A binder for this site on NapD, a chaperone from Rhodobacterales, has to cover a β-sheet face of mixed chemistry. Greasy side chains lie among polar and aromatic ones, with charged groups close by, and the binder must bury the first kind without leaving the others short of partners. Here the job falls to a 63-residue minibinder that lays two helices against the sheet.

The target sequence is: MNICGCLIHVAPDQAEAAAQSMRGTPGVEVHAQAEDGRFVVVVEDTSDRLASEIIMDLHQIPGVISLTLTYHHFEDLAESTPHPDALSQTTSRRLTL

The starting binder is: SMAIMRKEQRLHDLLKELVHLIIEYKRVGGTGPYLAGRIAATLNQILVEADQLDKIKEAEANN

This is the structural model for those sequences.
């Protein structure tokens, strides 16, 4: 399963319409919207589409100035170990302050 | 430039943190003020760093 963190910049006068389009797109979650037209979104695989295909559709939304894919995470869900080992657990826990 | 590279690395690290926080938030049922608070703080930092990166790029292009 692919999970991508994306930073999207939309022309401010088209930002509300773009937000509606993003929220209507399966696999896309809008987590932040700034007044200058920047969006922070997470894109996940769906049963029908890869995150990469969904991101290509986001490029086509009217008003999108840029779309930066800054972080891509792949998580193996189905048949492997569902829990990280002790070393991975330690690393994850260092993010708590 | 080094300033641009540092901001891009910072943005990468922030987006990585965001994705891992969201994964954990979903695993615990999409609830809890601690994880929600960290997600909100991380989102705000991403927006701030992105704005600063654009300003640095603009300033360097003008010089």
């Amino acid at each position: 399963m692919n999970i991508c963190g994306c930073l999207i910049h939309v022309a401010p006068d088209q930002a509300e319409a773009a937000a509606q389009s993003m929220r209507g797109t399966p696999g896309v979650e809008v987590h932040a919207q700034a007044e200058d037209g920047r969006f922070v979104v997470v894109v996940e695989d769906t049963s029908d589409r890869l995150a990469s295909e969904i991101i290509m559709d986001l490029h086509q939304i009217p008003g999108v100035i840029s779309l930066t894919l800054t972080y891509h995470h792949f998580e193996d869900l189905a048949e492997s170990t569902p829990h990280p080992d002790a070393l991975s657990q330690t690393t994850s826990r260092r993010l708590t302050l | 430039s080094m300033a641009i590279m540092r901001k891009e690395q910072r943005l990468h690290d922030l987006l990585k943190e965001l994705v891992h926080l969201i994964i954990e938030y979903k695993r615990v049922g999409g609830t809890g003020p601690y994880l929600a608070g960290r997600i909100a703080a991380t989102l705000n930092q991403i927006l701030v760093e992105a704005d600063q990166l654009d300003k640095i790029k603009e300033a360097e292009a003008n010089n």

Structures and outcomes alike are computed, not measured: each edit's effect is inferred from how a structure prediction model rates the interface. Every round edits the best binder so far, called the parent. Residues belong to the binder unless marked as the target's.

## Round 1: K16->R

K16->R, in helix 1, leaves predicted binding about where it was. Lysine and arginine both rest against the target's Y71, so one long, positively charged side chain appears to stand in for the other. The parent keeps K16.

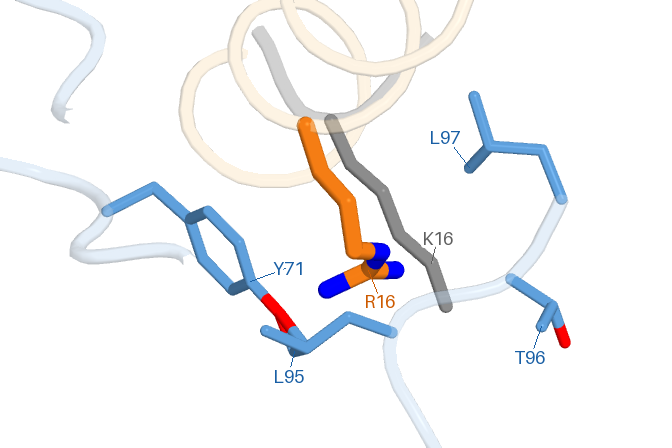
K16->R beside target Y71, with the old side chain in gray, the new one in orange and target residues in blue. Each close-up shows one of several predicted models, with close polar atoms joined by dashes; the text follows the consensus of the predictions, so the two can differ.

## Round 2: L43->A

L43->A, in helix 2, gives a far better predicted binder. Leucine touches the target's H31, A32 and V40, while alanine reaches only target H31. The gains come elsewhere: L18 and I22 now meet target V42, and L47 meets target A32. The likely reading is that leucine props the helices off the sheet, and trimming it lets its neighbours settle. This variant becomes the parent.

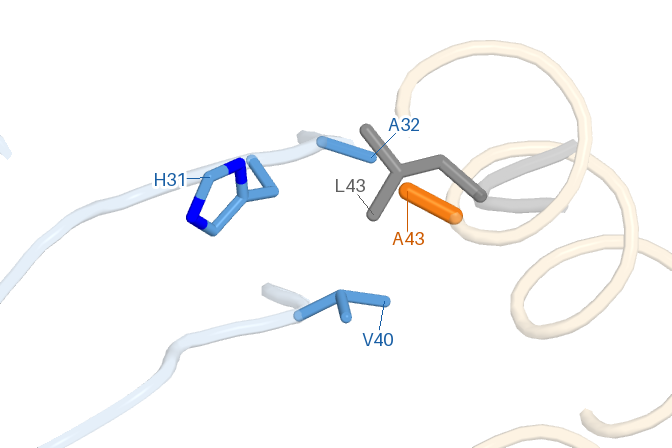
L43->A with target H31, A32 and V40.

## Round 3: L11->Y

In helix 1, L11->Y is predicted to weaken binding sharply. Leucine lies against target L69, whereas tyrosine sits on target L7 and T70. Meanwhile I39 picks up target H31, and A50 loses target L7. The large ring may be crowding a spot that helix 2 otherwise uses. L11 stays.

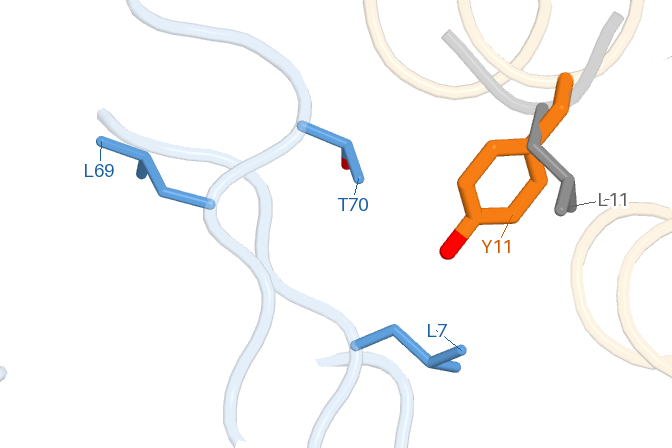
L11->Y among target L7, L69 and T70.

## Round 4: L11->D and V19->W

Together, L11->D and V19->W make a much poorer predicted binder. In the parent, L11 touches target L69, and V19 nestles among target I3, Y71 and H73. The variant cannot be placed on the target with any confidence, so there are no new contacts to read. A charge at a greasy contact and a bulky ring in a snug space are both plausible culprits. Neither edit is kept.

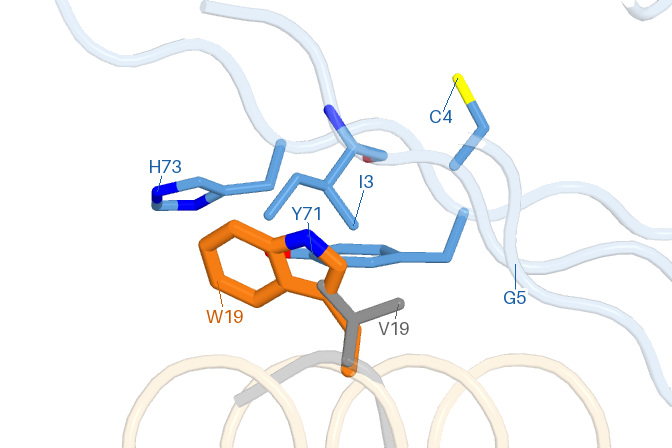
V19->W, with the variant overlaid on the parent's pose, near target I3, Y71 and H73.

## Round 5: A43->I

Predicted binding weakens with A43->I. Isoleucine adds target V40 to alanine's contact with target H31, but the binder shifts. L11 gains target L7 and H20 hydrogen-bonds to target H72, while H12 and K16 leave target Y71 and L18 leaves target V42. Bulk at position 43 again seems to unseat helix 1, and the parent is unchanged.

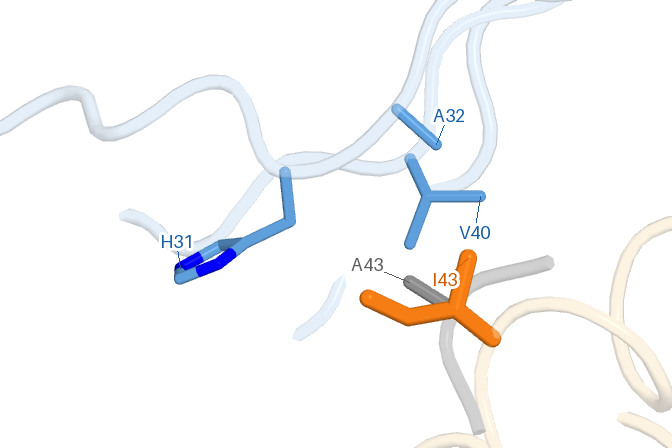
A43->I facing target H31, A32 and V40.

## Round 6: A43->V

The A43->V variant is a poorer predicted binder than the parent. Valine touches target H31, A32 and V40, as leucine did, and L47 loses its hold on target A32 and Q33. Even two extra methyl groups appear to cost the neighbours more than they gain locally, so alanine remains.

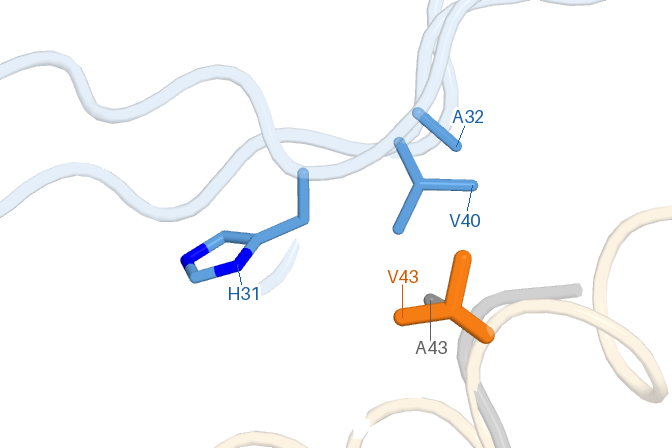
A43->V next to target H31, A32 and V40.

## Round 7: L47->V

L47->V, in helix 2, makes little difference to predicted binding. Leucine spreads over target A32, Q33, A34, R38 and V40, while valine only grazes target A32, A34 and V40. Target L7 loses A50 but gains L11 and I46, which may offset the thinner packing. The parent retains L47.

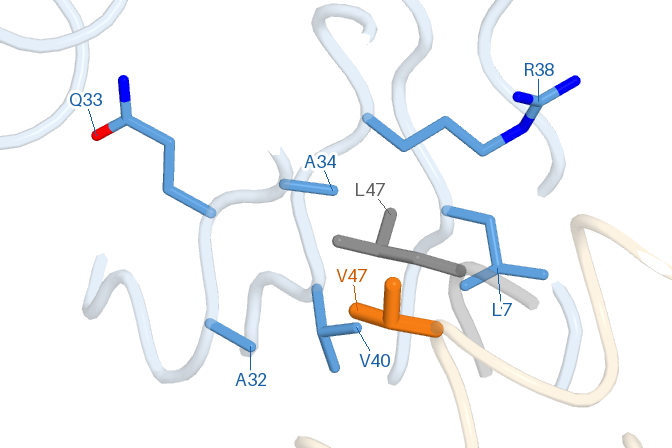
L47->V with target L7, A32, Q33, A34, R38 and V40.

## Round 8: L15->S

L15->S, in helix 1, is predicted to strengthen binding. Leucine covers target G5 and L69. Serine instead sits against target T70 and forms a hydrogen bond with it, and I39 gains a contact with target H31. A small hydroxyl-bearing side chain probably suits this spot because it fits close to the sheet and finds a polar partner there. S15 joins A43 in the new parent.

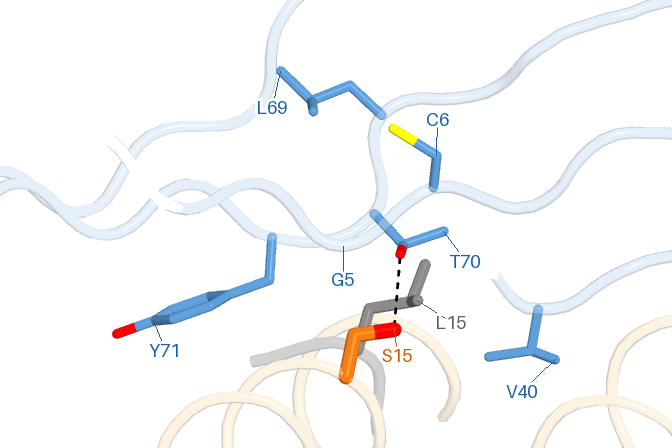
L15->S near target G5, L69, T70 and Y71.

## Round 9: V19->N

V19->N yields a far poorer predicted binder. Asparagine still reaches target I3 and Y71 but lacks valine's contact with target H73. I23 also loses that histidine, and the hydrogen bond from H20 to target Y71 disappears. A polar amide is probably costly to bury in this largely nonpolar cluster. The edit is dropped.

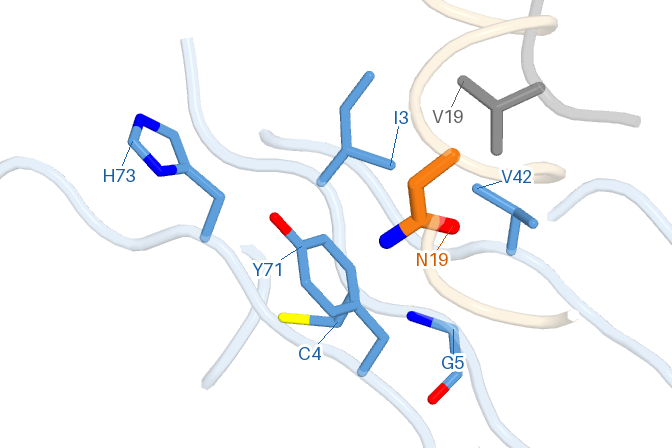
V19->N among target I3, Y71 and H73.

## Round 10: V19->W

On its own, V19->W is predicted to weaken binding greatly. Tryptophan keeps valine's partners, target I3, Y71 and H73, and S15 gains target Y71. However, L18 and I22 come off target V42, and H20 loses its hydrogen bond to target Y71. Being hydrophobic is apparently not enough here, since the side chain must also be compact. The same bulk may have contributed in round 4. V19 stays.

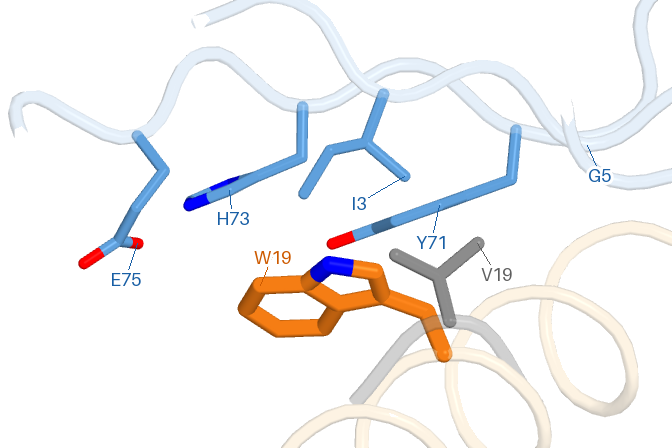
V19->W with target I3, G5, Y71, H73 and E75.

## Round 11: I22->L and A43->T

Pairing I22->L with A43->T produces a much poorer predicted binder. L22 touches target H31 and V42 just as isoleucine does, and threonine adds target A32 to the target H31 and V40 contacts that alanine makes in this parent. Elsewhere, L18 loses target V42, I39 loses target H31 and L47 loses target Q33. This resembles the other enlargements of position 43, though I22->L may share the blame. Both edits are discarded.

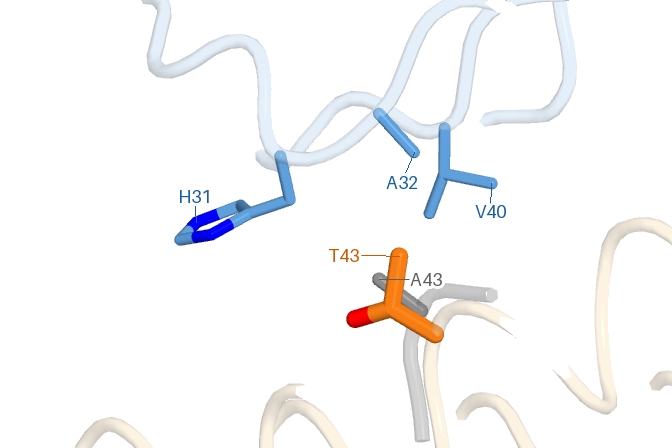
A43->T against target H31, A32 and V40.

## Round 12: L11->I and G32->D

With L11->I and G32->D, the design is a better predicted binder. L11 has no consistent target contact in this parent, whereas isoleucine leans on target T70. Position 32 lies in the binder's loop and makes no lasting contact as either glycine or aspartate. The new packing is the more visible explanation, but the two effects cannot be separated. Both edits pass into the parent.

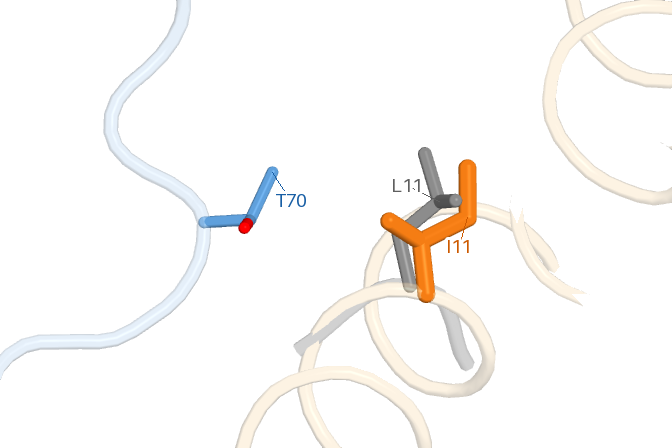
L11->I beside target T70.

## Round 13: I39->H and L47->V

Two helix 2 edits, I39->H and L47->V, are predicted to weaken binding severely. Histidine gives up isoleucine's contact with target H31, and valine keeps only target A34 from leucine's broad patch. L47->V was about neutral in round 7, which casts suspicion on I39->H. That was a different parent, though, and thinning both contacts at once may be the real cost. The parent stands.

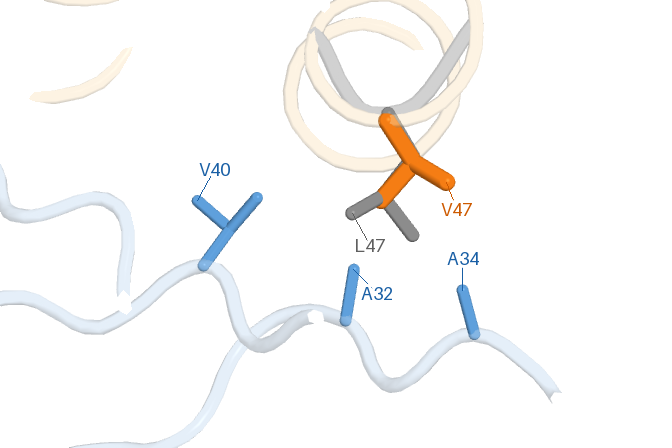
L47->V, with the parent overlaid on the variant's pose, near target A32, A34 and V40.

## Round 14: K16->R and V48->K

Combining K16->R with V48->K has no appreciable effect on predicted binding. Arginine again takes over lysine's place on target Y71, and position 48, in helix 2, has no regular target partner before or after. Neither edit is carried forward.

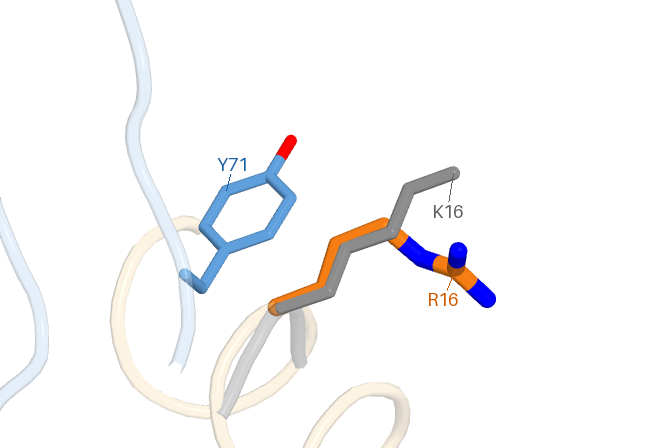
K16->R alongside target Y71.

## Round 15: K16->W

K16->W makes a poorer predicted binder. Tryptophan lies against target Y71 as lysine does and even hydrogen-bonds to it, but H20 loses its own bond to that tyrosine. The swap may be an unfavorable trade, and the lost positive charge could also matter. Lysine is retained.

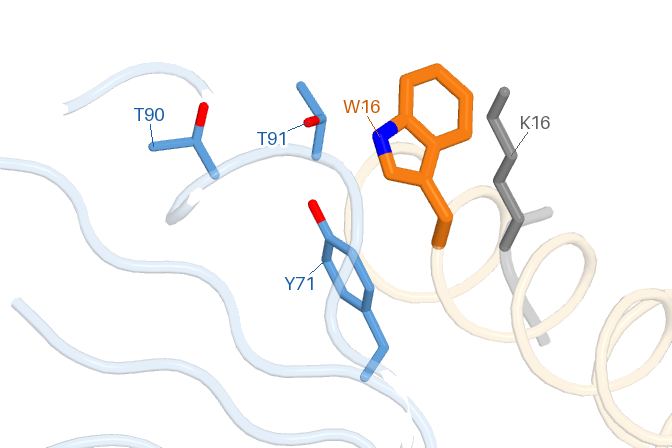
K16->W with target Y71, T90 and T91.

## Round 16: S15->F and I46->W

S15->F plus I46->W is predicted to weaken binding by a wide margin. In the parent, S15 hydrogen-bonds to target T70 and I46 rests on target V40. No reliable bound arrangement emerges for the variant. Phenylalanine cannot make serine's side-chain bond, and two large rings probably overfill the space over the sheet, though each one's share is unknown. Neither is adopted.

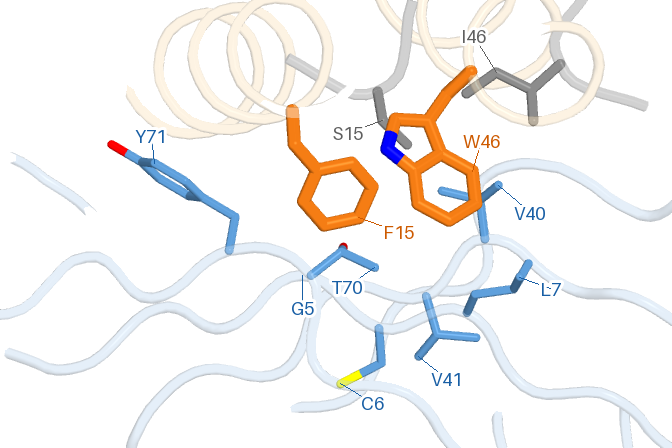
S15->F and I46->W with target G5, L7, V40, T70 and Y71.

## What the predictions favor

The best design of the series carries L11->I, L15->S, G32->D and L43->A. It is a far better predicted binder than the start, and its interface is modelled with confidence.

Its sequence is: SMAIMRKEQRIHDLSKELVHLIIEYKRVGGTDPYLAGRIAATANQILVEADQLDKIKEAEANN

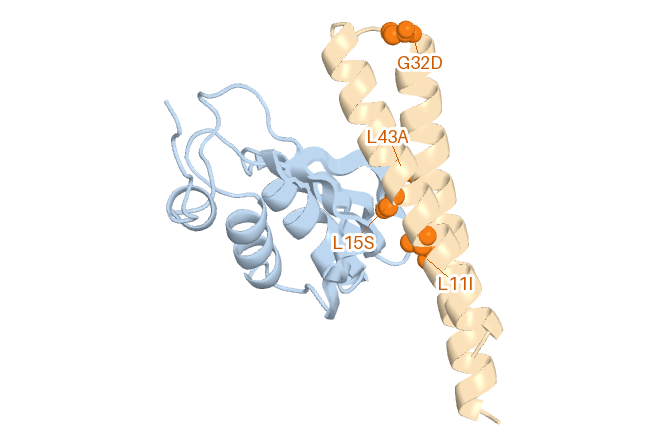
The final complex, with the target in pale blue, the binder in pale orange and the side chains that differ from the start as orange spheres.

The predictions favor two helices lying close against the sheet. On helix 1, that means a small hydrogen-bonding residue at 15 for target T70 and a compact hydrophobic one at 19 for target I3, Y71 and H73, with I23 alongside. L18 and I22 cover target V42, while H12, K16 and the hydrogen bond from H20 engage target Y71. Position 16 accepts lysine or arginine, and I11 is favored in company with D32.

On helix 2, alanine outranks the larger residues tried at 43, with aliphatic side chains at 39, 46 and 47 covering target H31, V40 and their neighbours. Salt bridges link K26 to target E29 and E44, and D54 to target R38, although no round tests their worth.

The predictions disfavor extra bulk at 43, asparagine or tryptophan at 19, tyrosine at 11 and tryptophan at 16. They also count against large rings at 15 and 46 together, and against giving up the packing at 39 and 47 together. On this surface, a side chain's own contacts seem to matter only as long as it lets the rest of the binder reach the sheet.